# Shaping an antibody against a DUF1805 protein

Our target is a DUF1805 domain-containing protein from Methanocorpusculum.

Target sequence: MDLQYDRPGHAFGTVNGVELEGFCLPVPPSNLIFITAPGVFLGCGFFDMRTFDKLGIAAVRITGVSTLEELLAGKIAELTQSAETSGIRVGMTGNDALLRICSPHTHL

Starting antibody Fv, numbered sequentially along each chain: VH: QVQLVQSGAEVKKPGSSVKVSCKASGGDFDFYYVSWVRQAPGQGLEYLGYIFPLFDSARYNQKFKGRVTITADKSTSTAYMELSSLRSEDTAVYYCARSDLPLSPRGSLPYWGQGTMVTVSS VL: DVVMTQSPLSLPVTLGQPASISCRSSQSLLLGNGNNYLYWFQQRPGQSPRRLIYKASNRDSGVPDRFSGSGSGTDFTLKISRVEAEDVGVYYCMQGLFTPPTFGQGTKLEIK

A model of the two together, with the target as the first chain:
Amino acid sequence: MDLQYDRPGHAFGTVNGVELEGFCLPVPPSNLIFITAPGVFLGCGFFDMRTFDKLGIAAVRITGVSTLEELLAGKIAELTQSAETSGIRVGMTGNDALLRICSPHTHL
Amino acid sequence: QVQLVQSGAEVKKPGSSVKVSCKASGGDFDFYYVSWVRQAPGQGLEYLGYIFPLFDSARYNQKFKGRVTITADKSTSTAYMELSSLRSEDTAVYYCARSDLPLSPRGSLPYWGQGTMVTVSS
Amino acid sequence: DVVMTQSPLSLPVTLGQPASISCRSSQSLLLGNGNNYLYWFQQRPGQSPRRLIYKASNRDSGVPDRFSGSGSGTDFTLKISRVEAEDVGVYYCMQGLFTPPTFGQGTKLEIK
């Protein structure tokens, strides 16, 4: 997936016409990194999946990343129950999760 | 309980600008997307754009050709929509609406402001 | 932009009788998670829109059970099993998947 940055640390992407939004904020010595999309939230190691579970949000946690591109390529270490119900699994990449959720309905 | 309270009705001349405010209470303003929707008299609903206040990220419906600017003031929990180069067809009720889930750009819109009538006439 | 087409645009109904409103999307609203990103709103005269149904079939809290939503992909329906006087207003479908979100034209429900 190709990200289109409108400024440092803020990007948009598209999967089958479905738009997603990526954020990367410096929190030295690391970054706070996440992607919001319809049907799934992708977060870096700073995000607590228990909180997302309580809210019923389909979310995944991908550790060891410092850029949005690394978040997309990184493997899911932890996920919420809603994400698992949606067919997302530990060991998938962030990109795999987006493709699974945001495919194939497409379209027309 | 989430409440959105908008600024009062405005009467404007063609070519001028209007700025409508939307003050949120009862929630964590910064973490929820705020959308703007308008409704011309006797007509349907039309989406203008949104802002995510936490990162000051805004996105606009291209139909408005850069005439819309959406901003937020996190210190007052207030979103703003400014429409410039006003035309008579911009006469409408303008609504703000908030998403239902934090950090989710395309929720549905369960919380609506009361609306702000903007009348554009000579 | 995704086009949302409602039918009918005007719906006179006898009190106590059922009503049905159709909404068609120019693109599928079904995501890989099994959810349809289709929403129904009611706007009573002089009021702001109120969400009735989210993700095609889920009633919001406080919405009477006489309202139900159904459909998948491109075709969706809002049903009112027994129309009451308070149901007078305009009903809109909205897709919340593609940017920008777009609304149907509205269906004006009236008691005849």
């Amino acid at each position: 997936m190709d990200l289109q940055y409108d400024r440092p640390g803020h990007a948009f992407g598209t999967v089958n016409g479905v738009e997603l939004e990526g954020f990367c904020l410096p929190v030295p010595p690391s970054n706070l990194i996440f992607i919001t999309a319809p049907g799934v939230f992708l977060g870096c190691g700073f995000f607590d999946m228990r909180t997302f579970d309580k809210l019923g949000i389909a979310a995944v946690r991908i550790t060891g990343v410092s850029t949005l591109e690394e978040l997309l390529a990184g493997k899911i270490a932890e996920l919420t129950q809603s994400a698992e119900t949606s067919g997302i699994r530990v060991g998938m990449t962030g990109n795999d999760a987006l493709l699974r959720i945001c495919s194939p309905h497409t379209h027309l | 309980q989430v409440q959105l309270v908008q600024s009062g009705a405005e009467v404007k001349k063609p070519g001028s600008s209007v700025k409508v405010s939307c003050k949120a209470s009862g929630g964590d303003f910064d973490f929820y997307y705020v959308s703007w929707v308008r409704q011309a008299p006797g007509q349907g609903l039309e989406y203008l754009g949104y802002i995510f206040p936490l990162f000051d990220s805004a996105r606009y419906n291209q139909k408005f050709k850069g005439r819309v600017t959406i901003t937020a003031d996190k210190s007052t929990s207030t979103a703003y929509m400014e429409l410039s180069s006003l035309r008579s067809e911009d006469t409408a009720v303008y609504y703000c609406a908030r998403s239902d889930l934090p950090l989710s750009p395309r929720g549905s819109l369960p919380y609506w402001g009361q609306g702000t009538m903007v009348t554009v006439s000579s | 932009d995704v086009v949302m087409t409602q039918s009918p645009l005007s719906l006179p109904v006898t009190l106590g009788q059922p009503a049905s409103i159709s909404c068609r999307s120019s693109q599928s609203l079904l995501l890989g998670n099994g959810n349809n990103y289709l929403y129904w709103f009611q706007q009573r005269p002089g009021q702001s829109p109120r969400r009735l149904i989210y993700k095609a079939s889920n009633r919001d809290s406080g919405v009477p059970d006489r309202f139900s939503g159904s459909g998948s992909g491109t075709d969706f329906t809002l049903k009112i099993s027994r129309v009451e006087a308070e149901d007078v207003g305009v009903y809109y479908c909205m897709q919340g998947l593609f940017t920008p979100p777009t609304f149907g034209q509205g269906t004006k429900l009236e008691i005849k």

The structures and outcomes that follow are computed, not measured, with each mutation judged by how a prediction model rates the interface.

## The light-chain loops and their heavy-chain partners

We begin with light leucine 31 to glycine, and the predicted loss is large. Light Leu31 rests against target Pro38, Ile101 and Cys102. The variant cannot be placed reliably, plausibly because glycine leaves that hydrophobic patch uncovered. The starting design remains our reference.

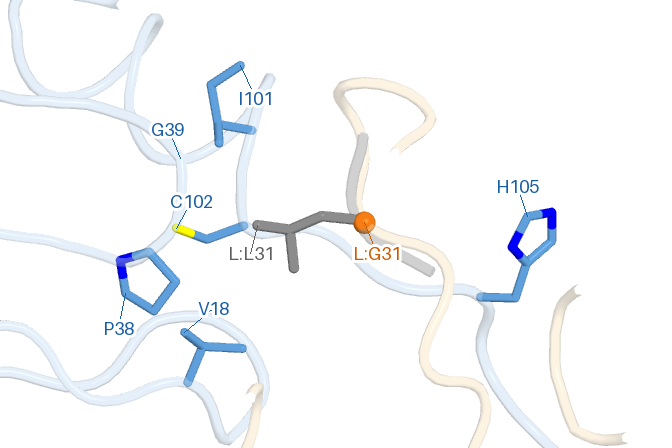
Light leucine 31 to glycine near target Pro38, Ile101 and Cys102, with the old residue gray, the new orange and the target blue. These views use one predicted model apiece and draw its polar contacts as dashes; the text counts only contacts that most of the models share.

Light phenylalanine 98 to valine leaves predicted binding unchanged. The ring lies against target Gly17, which valine hardly reaches, so that contact seems to matter little. Ties are not carried forward.

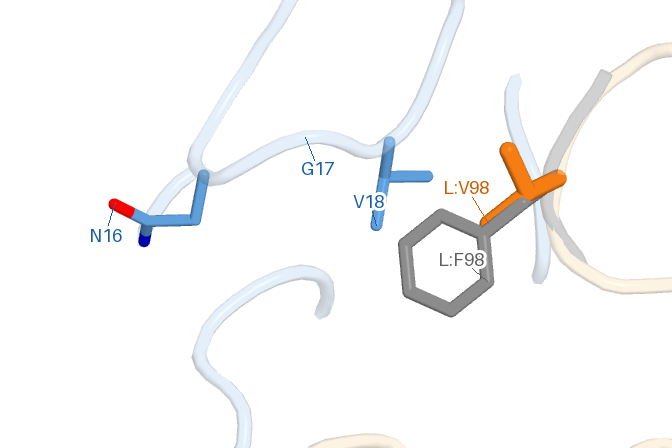
Light phenylalanine 98 to valine beside target Asn16, Gly17 and Val18.

Now we pair heavy serine 57 to alanine with light threonine 99 to arginine. Predicted binding is improved. Heavy Ala57 stays against target His10 but gives up serine's hydrogen bond to target Glu21. Light Arg99 turns a hydrogen bond with target Glu19 into a salt bridge, and heavy Leu101 reaches target Ile57. Either mutation could be responsible, and both enter the reference.

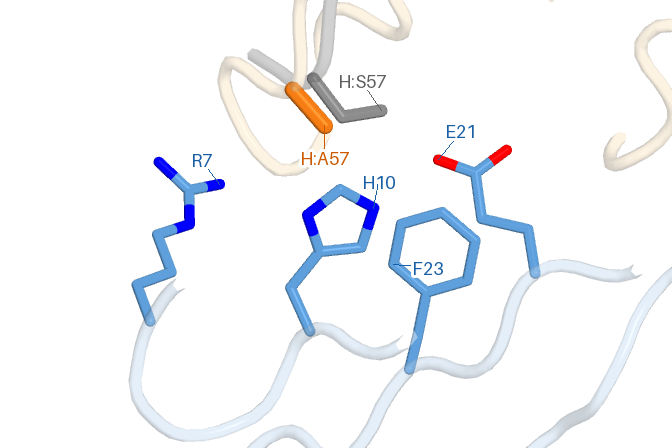
Heavy serine 57 to alanine near target His10, Glu21 and Phe23.

Light asparagine 33 to glutamine with light tyrosine 37 to phenylalanine is predicted to be harmful. Light residue 33 moves from target Ile101 to Ser86. Light Phe37 still meets target Pro38 but has no hydroxyl for the backbone of target Gly39. Either change could explain the loss.

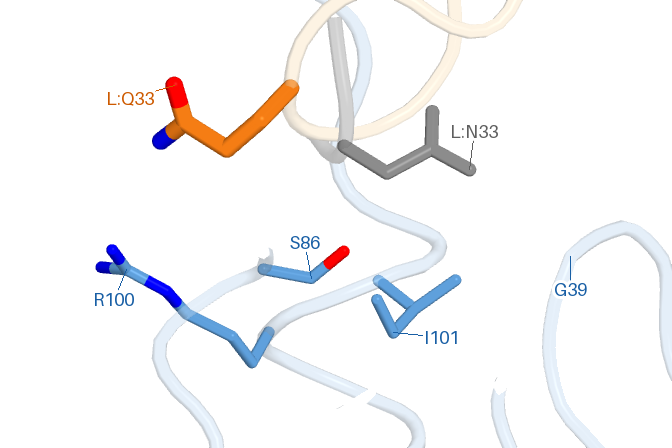
Light asparagine 33 to glutamine near target Ser86 and Ile101.

What about light phenylalanine 98 to threonine? This variant is predicted to bind more weakly. Like valine, threonine only grazes target Gly17, so the contacts don't explain the difference. Perhaps its hydroxyl is poorly accommodated.

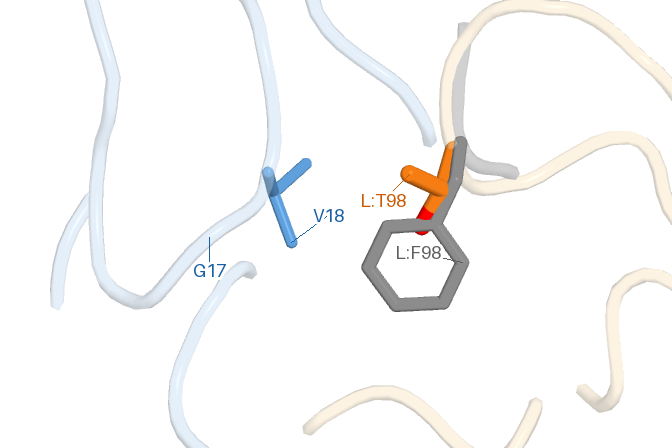
Light phenylalanine 98 to threonine beside target Gly17 and Val18.

## The heavy chain over the target's strands

Combining heavy phenylalanine 55 to glutamate with light leucine 30 to tryptophan brings a large predicted loss. Heavy Phe55 covers target Phe23, Leu25 and Phe34, while light Leu30 touches target His105. No dependable pose emerges for the variant. A charge on that oily surface is a likely culprit, though the bulky tryptophan may contribute.

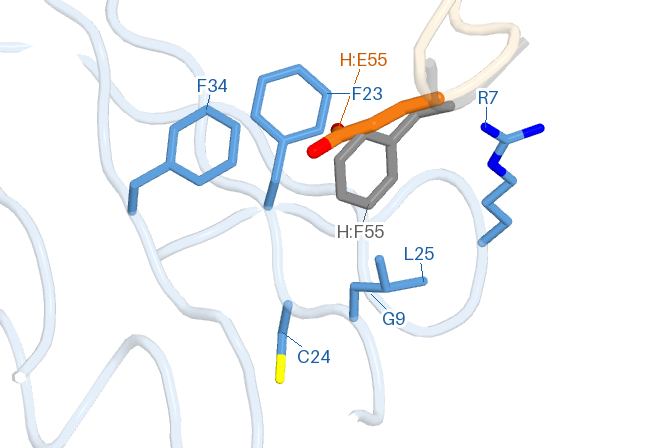
Heavy phenylalanine 55 to glutamate, laid onto the reference pose, near target Phe23, Leu25 and Phe34.

Next, take heavy tyrosine 50 to arginine and heavy proline 102 to threonine. Predicted binding is reduced. Arginine replaces a hydrogen bond to target Glu21 with a salt bridge, but the third heavy loop loses contact with target Leu55 and Ile57, along with a backbone hydrogen bond to target Thr36. That loosening may outweigh any benefit from pairing charges.

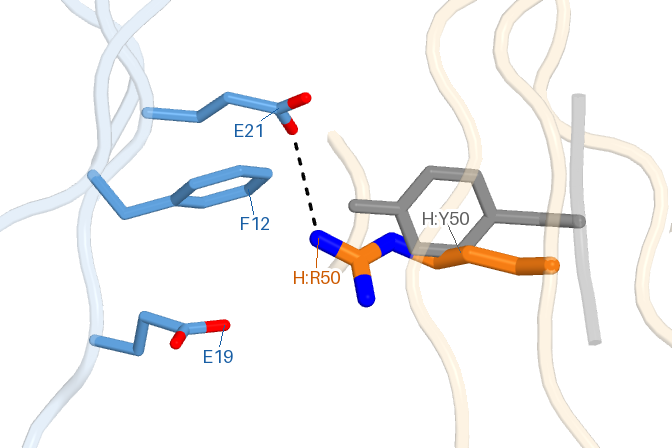
Heavy tyrosine 50 to arginine near target Phe12, Glu19 and Glu21.

With heavy alanine 57 to aspartate and heavy leucine 103 to tyrosine, the antibody is predicted to bind far more weakly. In the reference, heavy Ala57 touches target His10, and heavy Leu103 nestles against target Phe34 and Phe41. The variant's placement is uncertain, so we can only speculate: aspartate may repel target Glu21, or tyrosine may bury an unpaired hydroxyl.

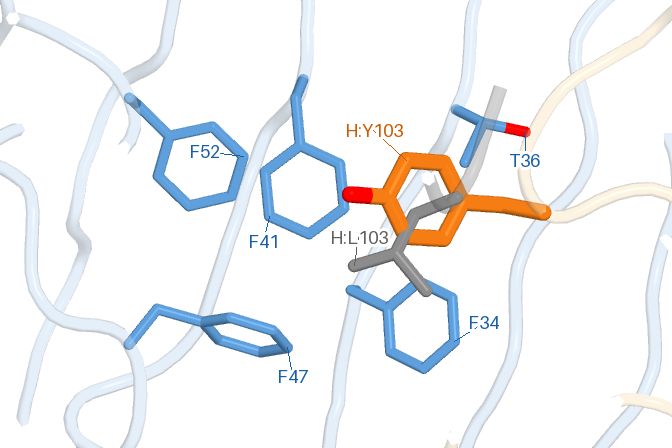
Heavy leucine 103 to tyrosine among target Phe34, Phe41, Phe47 and Phe52.

## Around target Glu19 and the target's tail

Here three mutations come together: heavy aspartate 100 to leucine, heavy arginine 106 to serine and light glycine 32 to asparagine. They are predicted to be harmless, with no gain. Heavy position 100 has no lasting target contact either way. Heavy Ser106 drops arginine's contacts with target Glu19 and Pro38, while light Asn32 trades a hydrogen bond to the backbone of target Ile101 for one to target Arg100. Heavy Leu103 also reaches target Phe47, so gains and losses may cancel.

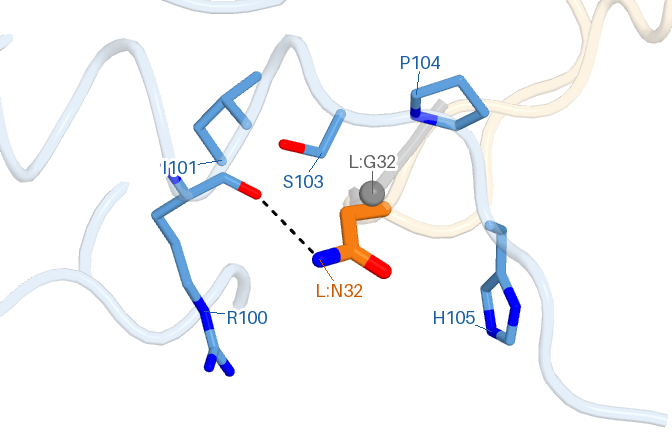
Light glycine 32 to asparagine near target Arg100, Ile101 and Ser103.

Heavy proline 105 to alanine, light phenylalanine 98 to arginine and light arginine 99 to threonine leave predicted binding about the same. Alanine loses proline's contact with target Thr36, and the light chain's salt bridge to target Glu19 reverts to a hydrogen bond. Light Arg98 may compensate by hydrogen bonding to the backbone of target Asn16 and Gly17.

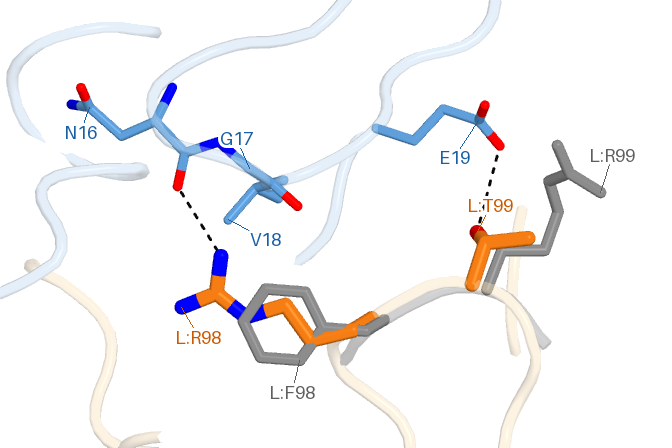
Light phenylalanine 98 to arginine and light arginine 99 to threonine along target Asn16 through Glu19.

Light leucine 30 to isoleucine makes no appreciable predicted difference. These similar hydrophobic side chains both lean on target His105.

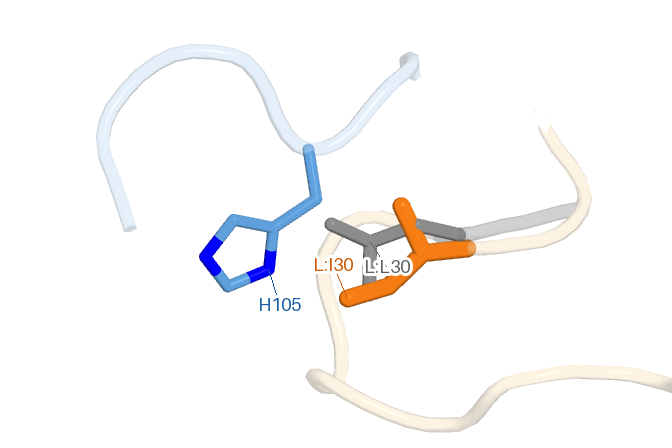
Light leucine 30 to isoleucine beside target His105.

Consider light arginine 99 to asparagine. Predicted binding is unchanged. A neutral hydrogen bond to target Glu19 seems to serve as well as the salt bridge, which cautions us against crediting that bridge for the earlier gain.

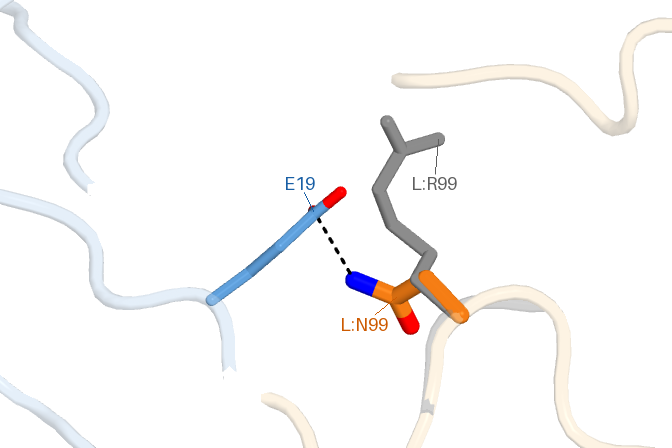
Light arginine 99 to asparagine beside target Glu19.

Heavy phenylalanine 52 to methionine, light leucine 30 to isoleucine and light glycine 32 to isoleucine give a predicted loss. Heavy Met52 keeps target Phe23 but misses target Phe34. Light Ile32 reaches target Leu108 yet loses the backbone hydrogen bond to target Ile101. Since light Ile30 alone is tolerated, suspicion falls on the other two mutations.

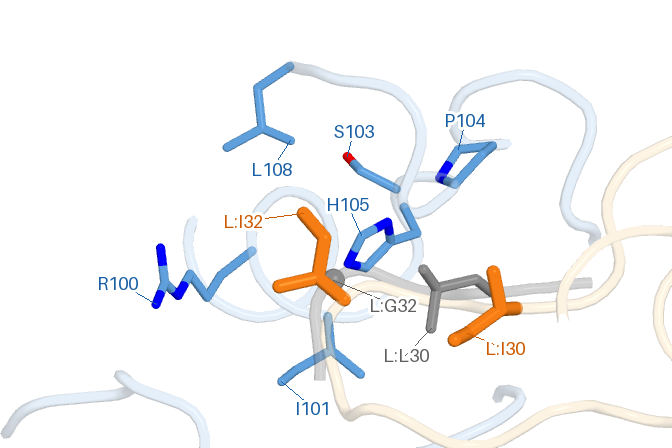
Light glycine 32 to isoleucine and light leucine 30 to isoleucine near target Ile101, Ser103, His105 and Leu108.

## The aromatic cluster and neighboring strands

Now try heavy leucine 103 to phenylalanine. It is predicted to bind more tightly, and becomes the reference. The ring keeps target Phe34 and Phe41 and adds target Phe47, although a backbone hydrogen bond to target Thr36 disappears. A larger nonpolar side chain apparently fills this cluster better. The earlier tyrosine variant may therefore have suffered from its hydroxyl or the accompanying aspartate, more than from the ring.

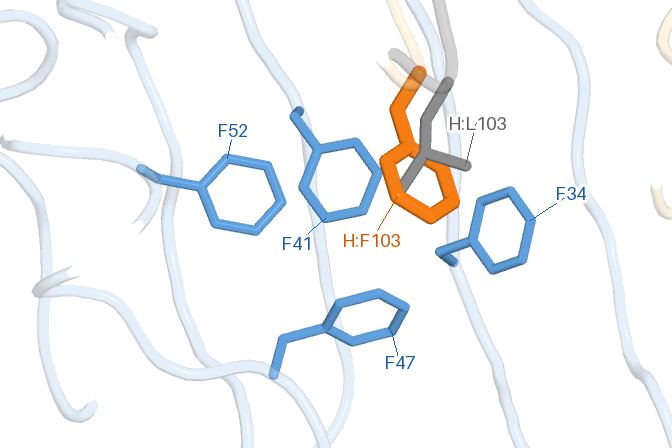
Heavy leucine 103 to phenylalanine among target Phe34, Phe41, Phe47 and Phe52.

Heavy tyrosine 33 to lysine plus heavy tyrosine 50 to arginine is predicted to be harmful. Both tyrosines hydrogen bond to target Glu21, and heavy Tyr33 also bonds to target Thr36. Lysine and arginine form salt bridges with target Glu21 and Glu19, respectively, but the pose shifts and heavy Phe52 leaves target Phe34. The tyrosines may supply a shape that charge cannot replace.

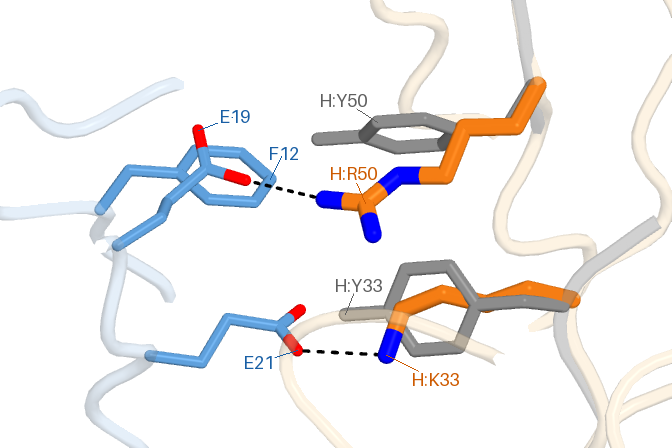
Heavy tyrosine 33 to lysine and heavy tyrosine 50 to arginine near target Glu19 and Glu21, with the reference laid onto the new pose.

When we combine heavy phenylalanine 52 to glutamine, heavy proline 105 to serine and heavy arginine 106 to serine, predicted binding is sharply reduced. Heavy Gln52 lets go of target Phe23 and Phe34. Heavy Ser105 leaves target Ala37, and heavy Ser106 touches target Pro38 but lacks arginine's hydrogen bond to the backbone of target Glu19. Lost hydrophobic packing is a plausible cause, though no mutation is isolated.

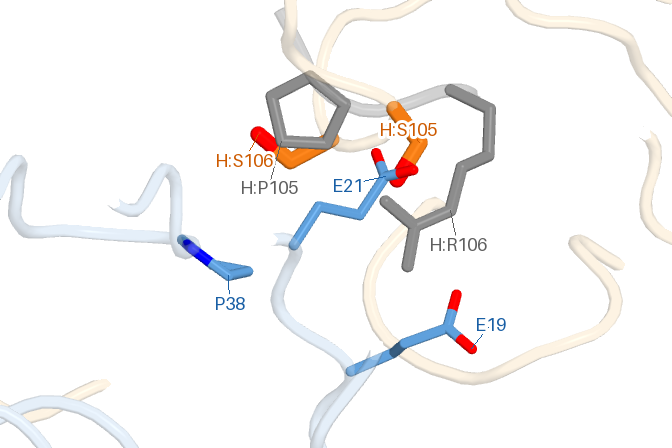
Heavy proline 105 to serine and heavy arginine 106 to serine near target Glu19, Glu21 and Pro38, with the reference laid onto the new pose.

## The light chain between target Asn16 and His105

Light leucine 31 to tyrosine, light asparagine 33 to valine and light arginine 99 to tyrosine produce a predicted gain, and all are kept. Light Tyr31 gives up target Pro38 and Ile101, lies against target Val18, Cys102, Ser103 and Pro104, and hydrogen bonds to the backbone of target Asn16. Its loop gains backbone hydrogen bonds to target His105, while light Val33 moves from target Ile101 to Ser86.

Meanwhile, light Tyr99 only brushes target Glu19, and light Tyr37 loses its bond to target Gly39. The reseated loop may more than repay these losses, but the credit belongs to the set.

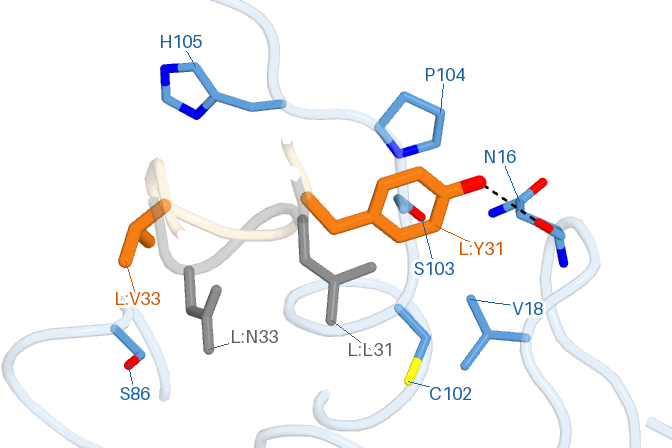
Light leucine 31 to tyrosine and light asparagine 33 to valine near target Asn16, Val18, Ser86 and Cys102 through His105.

## The whole interface

This last variant is the best overall, with predicted binding greatly improved over the start. It carries heavy Ala57 and Phe103, and light Tyr31, Val33 and Tyr99.

Its sequence: VH: QVQLVQSGAEVKKPGSSVKVSCKASGGDFDFYYVSWVRQAPGQGLEYLGYIFPLFDAARYNQKFKGRVTITADKSTSTAYMELSSLRSEDTAVYYCARSDLPFSPRGSLPYWGQGTMVTVSS VL: DVVMTQSPLSLPVTLGQPASISCRSSQSLLYGVGNNYLYWFQQRPGQSPRRLIYKASNRDSGVPDRFSGSGSGTDFTLKISRVEAEDVGVYYCMQGLFYPPTFGQGTKLEIK

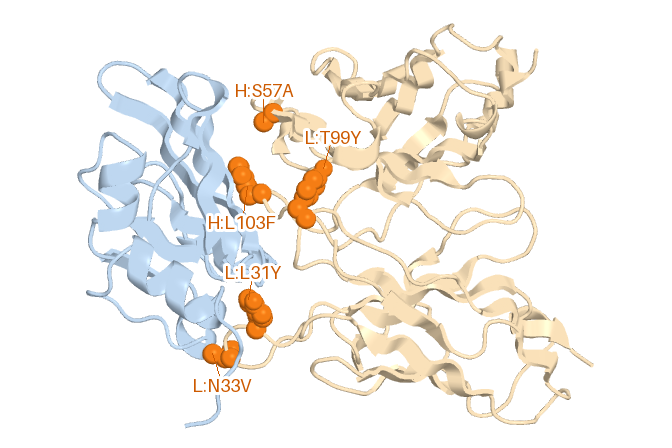
The final complex, with the target pale blue, the antibody pale orange and side chains that differ from the start as orange spheres.

So what does this target want? The predictions favor nonpolar rings on its hydrophobic surface. The clearest case is phenylalanine at heavy 103, among target Phe34, Phe41, Phe47 and Phe52. They also favor keeping heavy Phe52 and Phe55 over target Phe23 and Phe34, and heavy Tyr33 and Tyr50 as hydrogen bond partners for target Glu21, with a small, uncharged residue at heavy 57.

On the light chain, they favor a substantial side chain at 31, with tyrosine in the best combination, and a loop whose backbone can pair with the target's tail. Light 99 appears permissive, and light 30 accepts leucine or isoleucine.

They argue against glycine at light 31 and threonine at light 98. Less certainly, because the mutations come in groups, they discourage polar or charged replacements on the hydrophobic surface, and trading the heavy-chain tyrosines for salt bridges.